# Mutations in a minibinder against a Leptospira protein

The target was the GTPase-associated adaptor domain-containing protein from Leptospira.

Target sequence: MNSVRDITLNYFKLTFSRRLAIAEKFNLLEEEDIDQPDHERFRRVLSRAKERSLLREIDSEITIELQESYKE

Starting binder sequence: SFLTIREQVDLIIRKYTRGVRSGAFARPGRRERFARAHAEMVALLEEVVGSRRLAGAEKERLLDELMRLESTIIAAVDRAEAQ

The two are predicted to dock like this:
């Protein structure tokens, strides 16, 4: 598993739509985020992943999505 | 480069904040300009994350600053595409 800082960097490398798709897949979006700036939404997604012990899983998914983005 | 990582972050923030204010992300070619800006931010973030000289708290702050910059640019692109 990558470090939290490396997970954050890799998530940032994804397009905005891919970041949201991952957050939705792991059910890490909350209604309270809707009015927040995008950087705050992303920060909260990763914070919730850490709190819910999903960092290993989201790291794997981010890595897969990043590899897929390089094929295009 | 003669610039520290902190100085490079300051320059990229100034560059793209000026770009947003001047309409660079509102007129045609904005998606290409955003793609270039994003690539520059990613390259600099890789240097931030990989630095052996930056304290962890400073790395977190610089990461946050560049993510905020990206969000500012995205908002400008989105406003222009909604018109």
């Amino acid at each position: 598993m990558n470090s939290v800082r490396d997970i954050t960097l890799n998530y940032f490398k994804l397009t905005f739509s891919r970041r949201l798709a991952i957050a939705e897949k792991f059910n890490l979006l909350e209604e309270e985020d809707i009015d927040q700036p995008d950087h705050e939404r992303f920060r909260r997604v990763l914070s919730r992943a850490k709190e819910r012990s999903l960092l290993r899983e989201i790291d794997s998914e981010i890595t897969i999505e990043l590899q897929e983005s390089y094929k295009e | 480069s003669f610039l520290t990582i902190r100085e490079q972050v300051d320059l990229i923030i100034r560059k793209y904040t000026r770009g947003v204010r001047s309409g660079a992300f509102a007129r045609p070619g904005r998606r290409e300009r955003f793609a270039r800006a994003h690539a520059e931010m990613v390259a600099l973030l890789e240097e931030v994350v990989g630095s052996r000289r930056l304290a962890g708290a400073e790395k977190e702050r610089l990461l946050d600053e560049l993510m905020r910059l990206e969000s500012t640019i995205i908002a400008a692109v989105d406003r222009a595409e909604a018109q």

All structures were modelled, and every effect on binding was predicted rather than measured.

## Valine 42 to tyrosine and serine 71 to tyrosine

The first mutant placed tyrosines at binder Val42, which lay in helix 2 against target Phe12 and Lys13, and binder Ser71, which hydrogen-bonded from helix 3 to the backbone of target His39. It ranked far worse than the starting baseline. No reliable binding arrangement emerged, perhaps because one or both rings were too bulky.

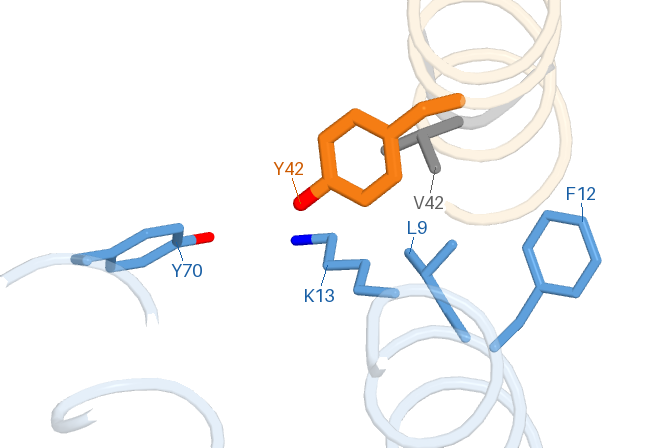
Valine 42 to tyrosine, overlaid on the baseline pose, with the old side chain gray, the new one orange, and target Leu9, Phe12, Lys13 and Tyr70 blue. Throughout, dashed lines are the polar contacts of just the one model drawn; only those that persist from model to model count as bonds in the text.

## Histidine 38 to tyrosine

Binder His38, in helix 2, touched target Phe12 and Lys13 and hydrogen-bonded to the Phe12 backbone. With tyrosine there, predicted affinity was far lower. The mutant could not be placed with confidence; the longer ring probably could not reproduce that bond.

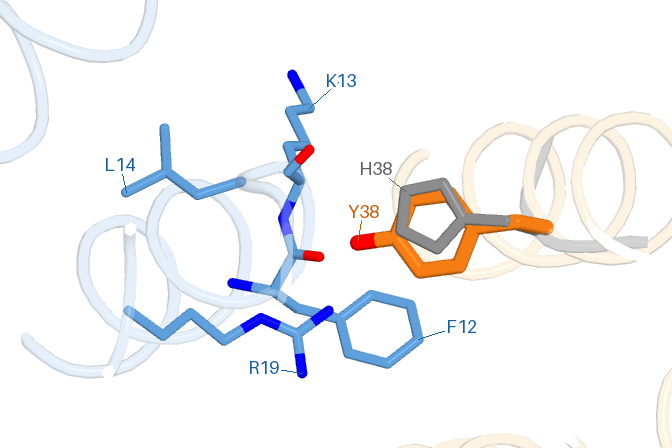
Histidine 38 to tyrosine, overlaid on the baseline pose beside target Phe12, Lys13, Leu14 and Arg19.

## Aspartate 64 to lysine

Lysine replaced binder Asp64, a helix 3 residue that only grazed target His39. The mutant was a far poorer predicted binder. Its placement was uncertain, but the new positive charge may have repelled nearby target Arg43.

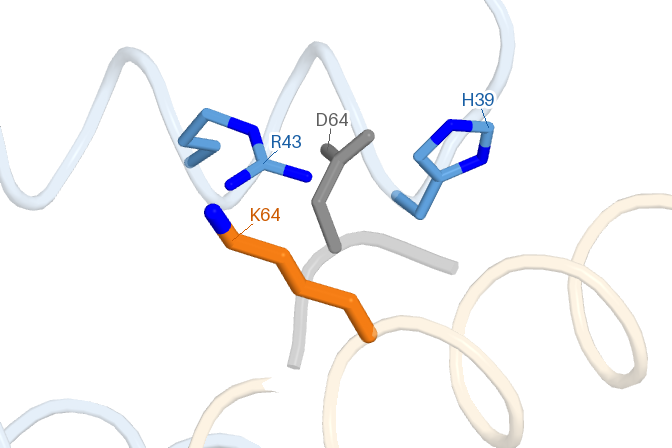
Aspartate 64 to lysine, with target His39 and Arg43.

## Arginine 68 to asparagine and serine 71 to arginine

Binder Arg68 and Ser71, both hydrogen-bonded from helix 3 to target His39, became asparagine and arginine, respectively. Together the mutations were predicted to be very harmful, and no dependable complex resulted. Lost reach at position 68 or crowding at 71 could have been responsible.

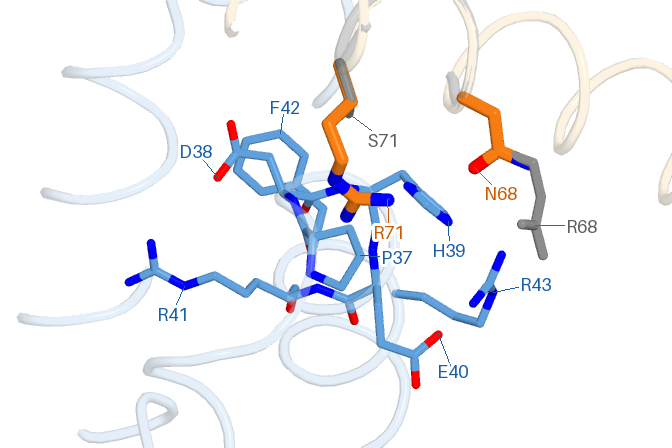
Arginine 68 to asparagine and serine 71 to arginine, overlaid on the baseline pose along target Pro37 to Arg43.

## Glutamate 60 to aspartate

Binder Glu60, in helix 3, formed a salt bridge with target Arg5 and was shortened to aspartate. This mutant ranked far better and became the baseline. Asp60 kept the bridge, while the backbone of binder Gly56 gained a hydrogen bond to Arg5. The shorter acid may have held the arginine where both partners could reach it.

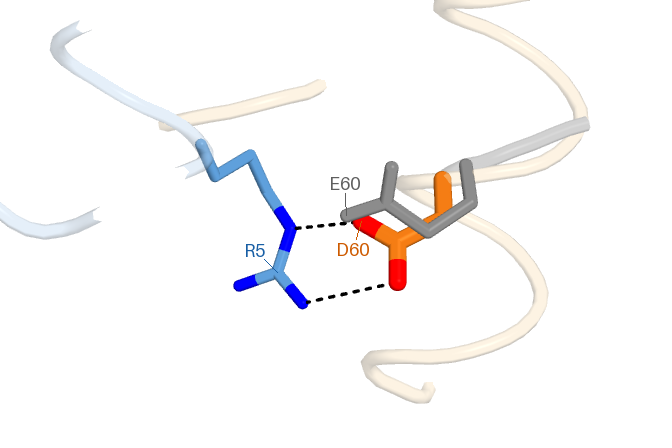
Glutamate 60 to aspartate, beside target Arg5.

## Arginine 68 to histidine and glutamate 70 to tryptophan

Histidine replaced binder Arg68, which rested on target His39, and tryptophan replaced its helix 3 neighbour Glu70, which touched target Phe12 and formed a salt bridge with target Arg19. Predicted affinity fell far below that of the Asp60 baseline. The modelled complex was unreliable; losing the bridge plausibly contributed, although neither mutation was tested alone.

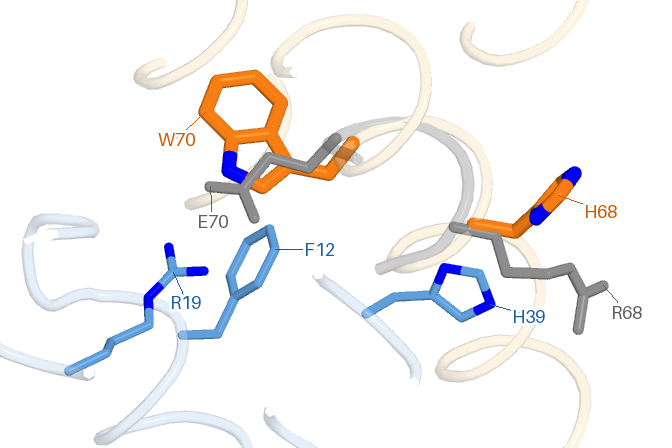
Arginine 68 to histidine and glutamate 70 to tryptophan, overlaid on the baseline pose near target Phe12, Arg19 and His39.

## Methionine 41 to valine and glutamate 70 to tryptophan

Binder Met41, which contacted target Phe12 from helix 2, became valine, while tryptophan again replaced Glu70, the partner of target Arg19. The pair ranked far worse, with no trustworthy placement. Suspicion fell on the shared tryptophan, though valine, which suits helices poorly, may also have mattered.

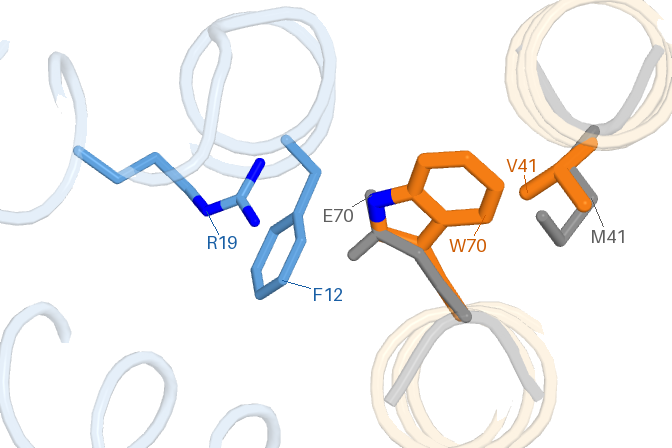
Methionine 41 to valine and glutamate 70 to tryptophan, with target Phe12 and Arg19.

## Glutamate 70 to methionine

Changing only binder Glu70, in contact with target Phe12 and Arg19, to methionine gave a poorer predicted binder. Met70 still lay against Phe12 but could form no salt bridge. Binder His38 also lost its packing against Phe12, while binder Met67 gained contact with target His39. Nonpolar contact apparently could not make up for the charge pair.

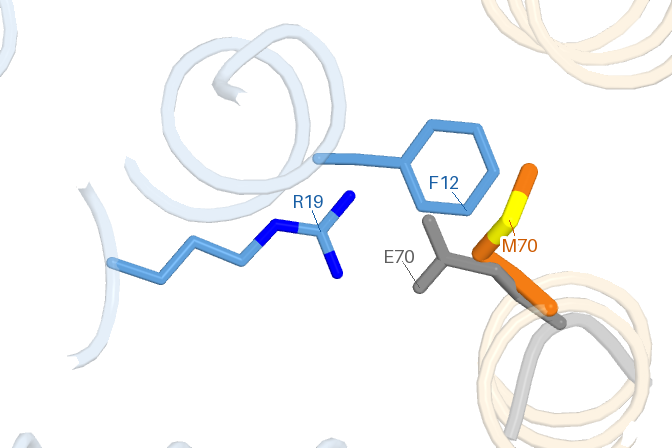
Glutamate 70 to methionine, with target Phe12 and Arg19.

## Histidine 38 to tryptophan

Tryptophan took the place of binder His38, which had hydrogen-bonded to the backbone of target Phe12. The mutation was predicted to be harmful. Trp38 only brushed Phe12, binder Met41 and Val42 lost their packing against that residue, and binder Leu63 came away from target Thr8. The large ring seemed to loosen the surrounding fit.

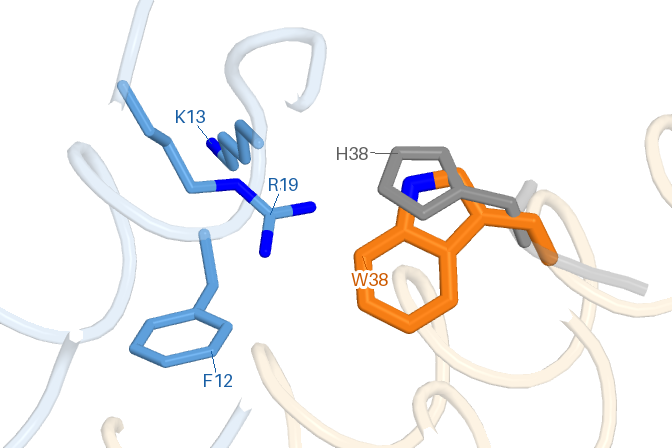
Histidine 38 to tryptophan, near target Phe12, Lys13 and Arg19.

## Aspartate 60 to serine

Binder Asp60, the salt-bridge partner of target Arg5, became serine. Predicted affinity was lower. Ser60 hardly reached the arginine, suggesting that a small neutral side chain was no substitute for the acid.

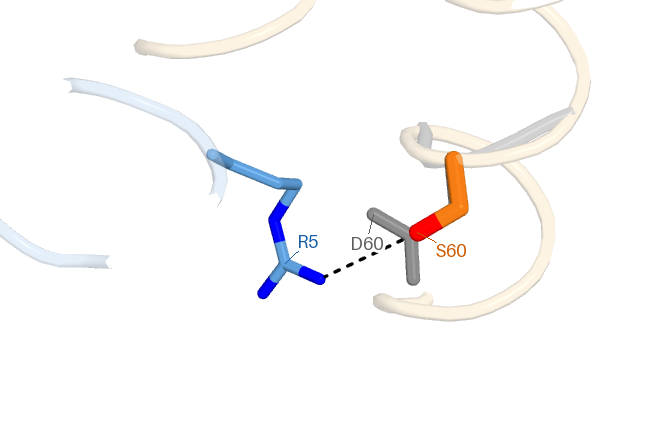
Aspartate 60 to serine, beside target Arg5.

## Glutamate 46 to tyrosine

In helix 2, binder Glu46 lay against target Lys13 and formed a salt bridge with it. The tyrosine mutant ranked far worse and had no well-defined position on the target. Removing the charge, adding bulk, or both may have disrupted this site.

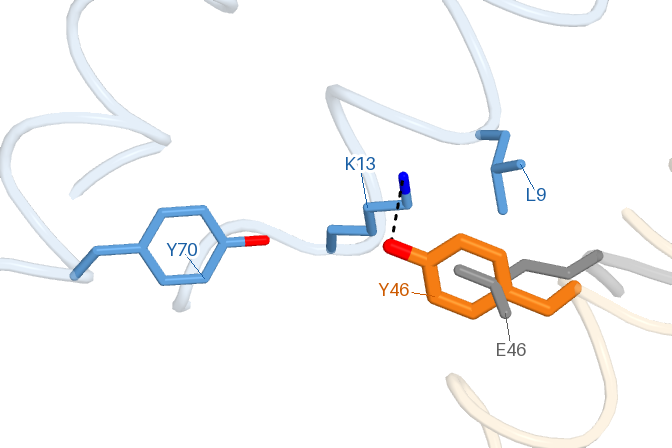
Glutamate 46 to tyrosine, with target Leu9, Lys13 and Tyr70.

## Serine 71 to glycine

In this baseline, binder Ser71 hydrogen-bonded to the backbones of target Asp38 and His39. Its mutation to glycine was predicted to be harmless, ranking about the same, and was not carried forward. Gly71 made no consistent target contact. The serine's bonds therefore seemed dispensable, so any harm from the earlier tyrosine and arginine here more likely came from size.

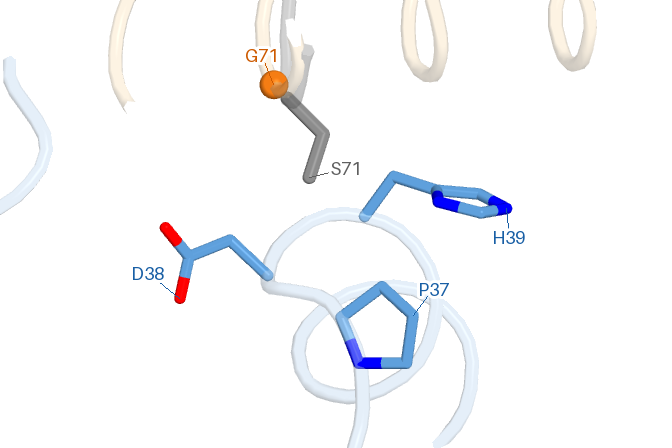
Serine 71 to glycine, beside target Pro37, Asp38 and His39.

## Aspartate 60 to tryptophan

Binder Asp60, paired with target Arg5, was exchanged for tryptophan. The result was a far poorer predicted binder, without a credible bound arrangement. Serine had removed the same charge at less cost, so the ring's bulk probably added a penalty.

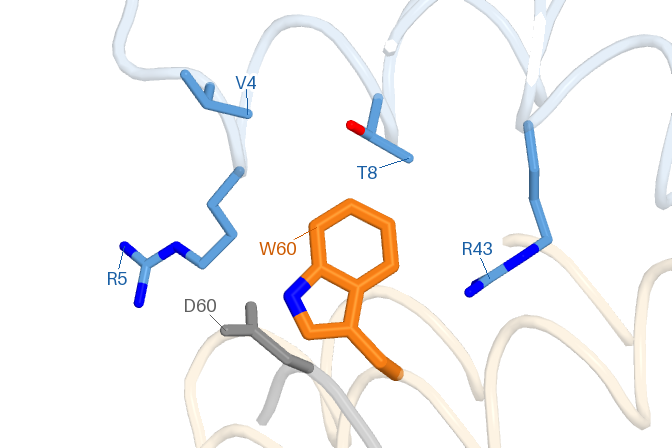
Aspartate 60 to tryptophan, among target Val4, Arg5, Thr8 and Arg43.

## Aspartate 64 to serine

Serine replaced binder Asp64, which in this baseline formed a salt bridge with target Arg43. Predicted affinity was essentially unchanged, and the baseline kept its aspartate. Ser64 had no lasting contact with the target. The bridge apparently contributed little, implying that lysine had done harm through its own charge or length.

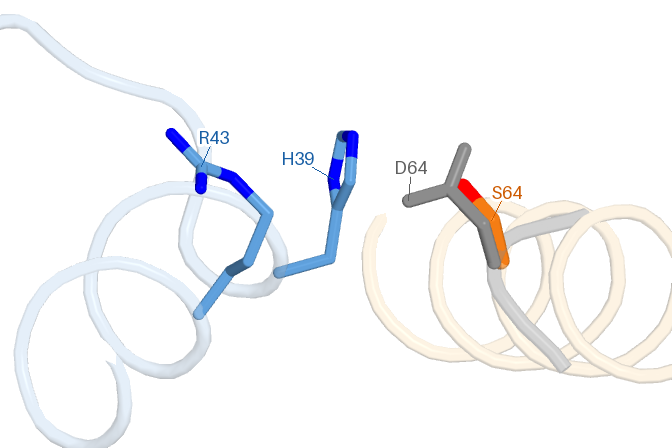
Aspartate 64 to serine, with target His39 and Arg43.

## Glutamate 70 to valine

Valine was substituted for binder Glu70, which reached both target Phe12 and Arg19. This was predicted to be very harmful, and left the complex poorly defined. Valine lacked the charge, as methionine had, and its short, branched side chain may also have sacrificed packing and helix stability.

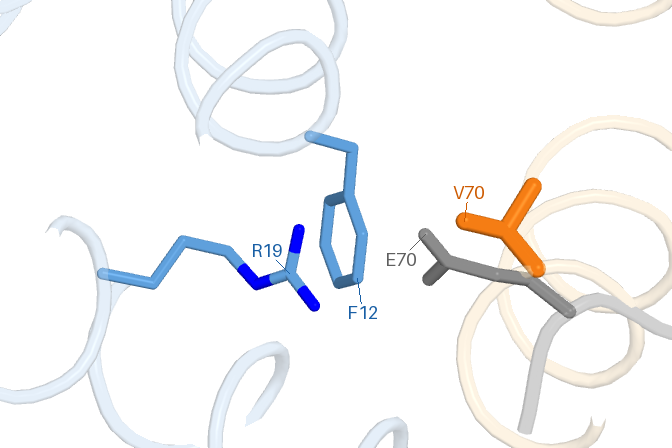
Glutamate 70 to valine, with target Phe12 and Arg19.

## Aspartate 78 to arginine

Binder Asp78, in helix 3, sat close to another negative residue, target Asp38. With arginine in its place, the mutant ranked better and became the baseline, retaining Asp60. Arg78 formed a salt bridge with Asp38 and leaned on target Phe16. Turning repulsion into attraction was the likely benefit.

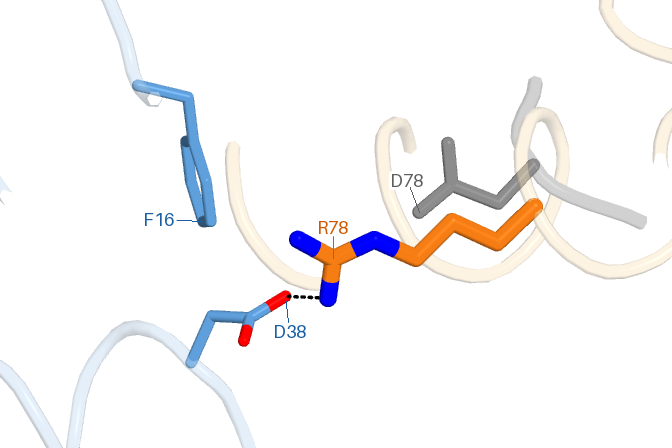
Aspartate 78 to arginine, near target Phe16 and Asp38.

## Methionine 67 to isoleucine

Binder Met67, which touched target Thr8 and Phe12 from helix 3, became isoleucine. Predicted affinity was far higher, and the mutation joined Asp60 and Arg78 in the baseline. Ile67 nestled against target Phe12, His39 and Phe42, and binder Ser71 gained packing against target Asp38. The branched, less flexible side chain probably fitted this aromatic cluster more snugly.

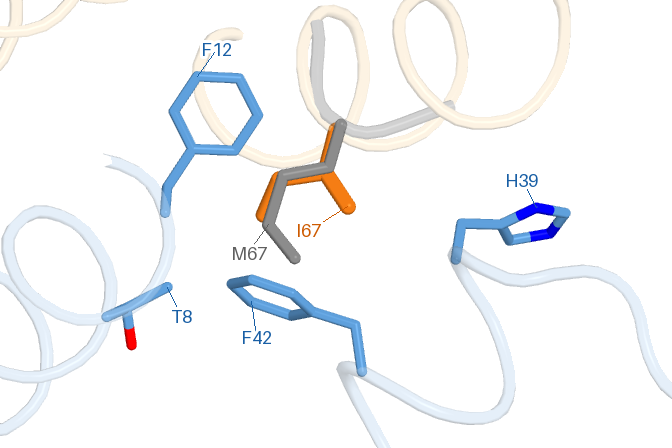
Methionine 67 to isoleucine, among target Thr8, Phe12, His39 and Phe42.

## Methionine 41 to serine and leucine 45 to glycine

In helix 2, binder Met41, against target Phe12, became serine, and binder Leu45, against target Leu9 and Phe12, became glycine. The pair was predicted to be helpful and was carried forward. Ser41 still contacted Phe12, whereas Gly45 scarcely met Leu9. Binder Leu66 gained contact with Phe12, and binder Glu70 with target Phe16. Smaller side chains may have let helix 3 settle closer, but neither mutation could be credited separately.

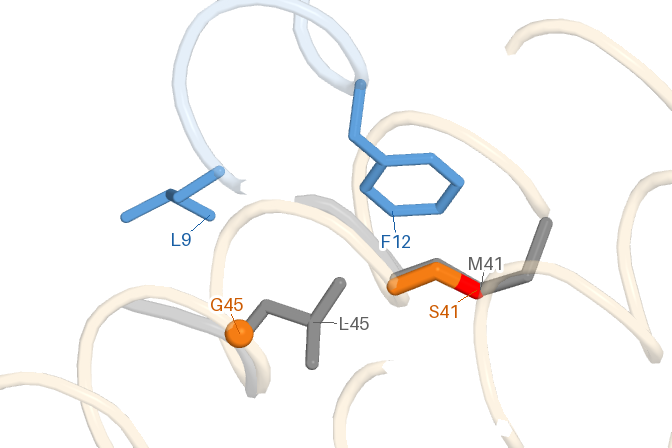
Methionine 41 to serine and leucine 45 to glycine, with target Leu9 and Phe12.

## The best design and what the predictions favored

The best design combined Ser41, Gly45, Asp60, Ile67 and Arg78. It ranked far better than the start, and its interface was modelled with confidence.

Final binder sequence: SFLTIREQVDLIIRKYTRGVRSGAFARPGRRERFARAHAESVALGEEVVGSRRLAGAEKDRLLDELIRLESTIIAAVRRAEAQ

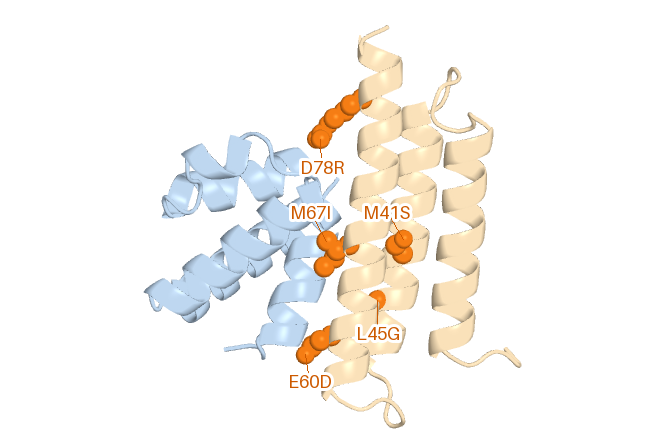
The final complex, with the target pale blue, the binder pale orange and side chains differing from the start as orange spheres.

The predictions favored a close fit around target Phe12. Isoleucine suited binder position 67, where it also reached target His39 and Phe42, and histidine at binder position 38 supplied a hydrogen bond to the Phe12 backbone and outranked both larger rings. Binder Val42 and Leu66 added nonpolar contact there, while binder Phe34 and Ile74, neither of them mutated, covered target Phe16. Small residues at binder positions 41 and 45 were favored as a pair.

Around this core, the predictions favored complementary charges on the binder: aspartate at 60 for target Arg5, glutamate at 46 for target Lys13, glutamate at 70 for target Arg19, and arginine at 78 for target Asp38. Binder position 64 tolerated serine, and 71 tolerated glycine. The changes to avoid, as judged by predicted affinity, were removal of the acids at 46, 60 or 70, lysine at 64, and larger rings at 38. Bulky residues at 42 and 71 also looked unfavorable, although they were tried only in double mutants.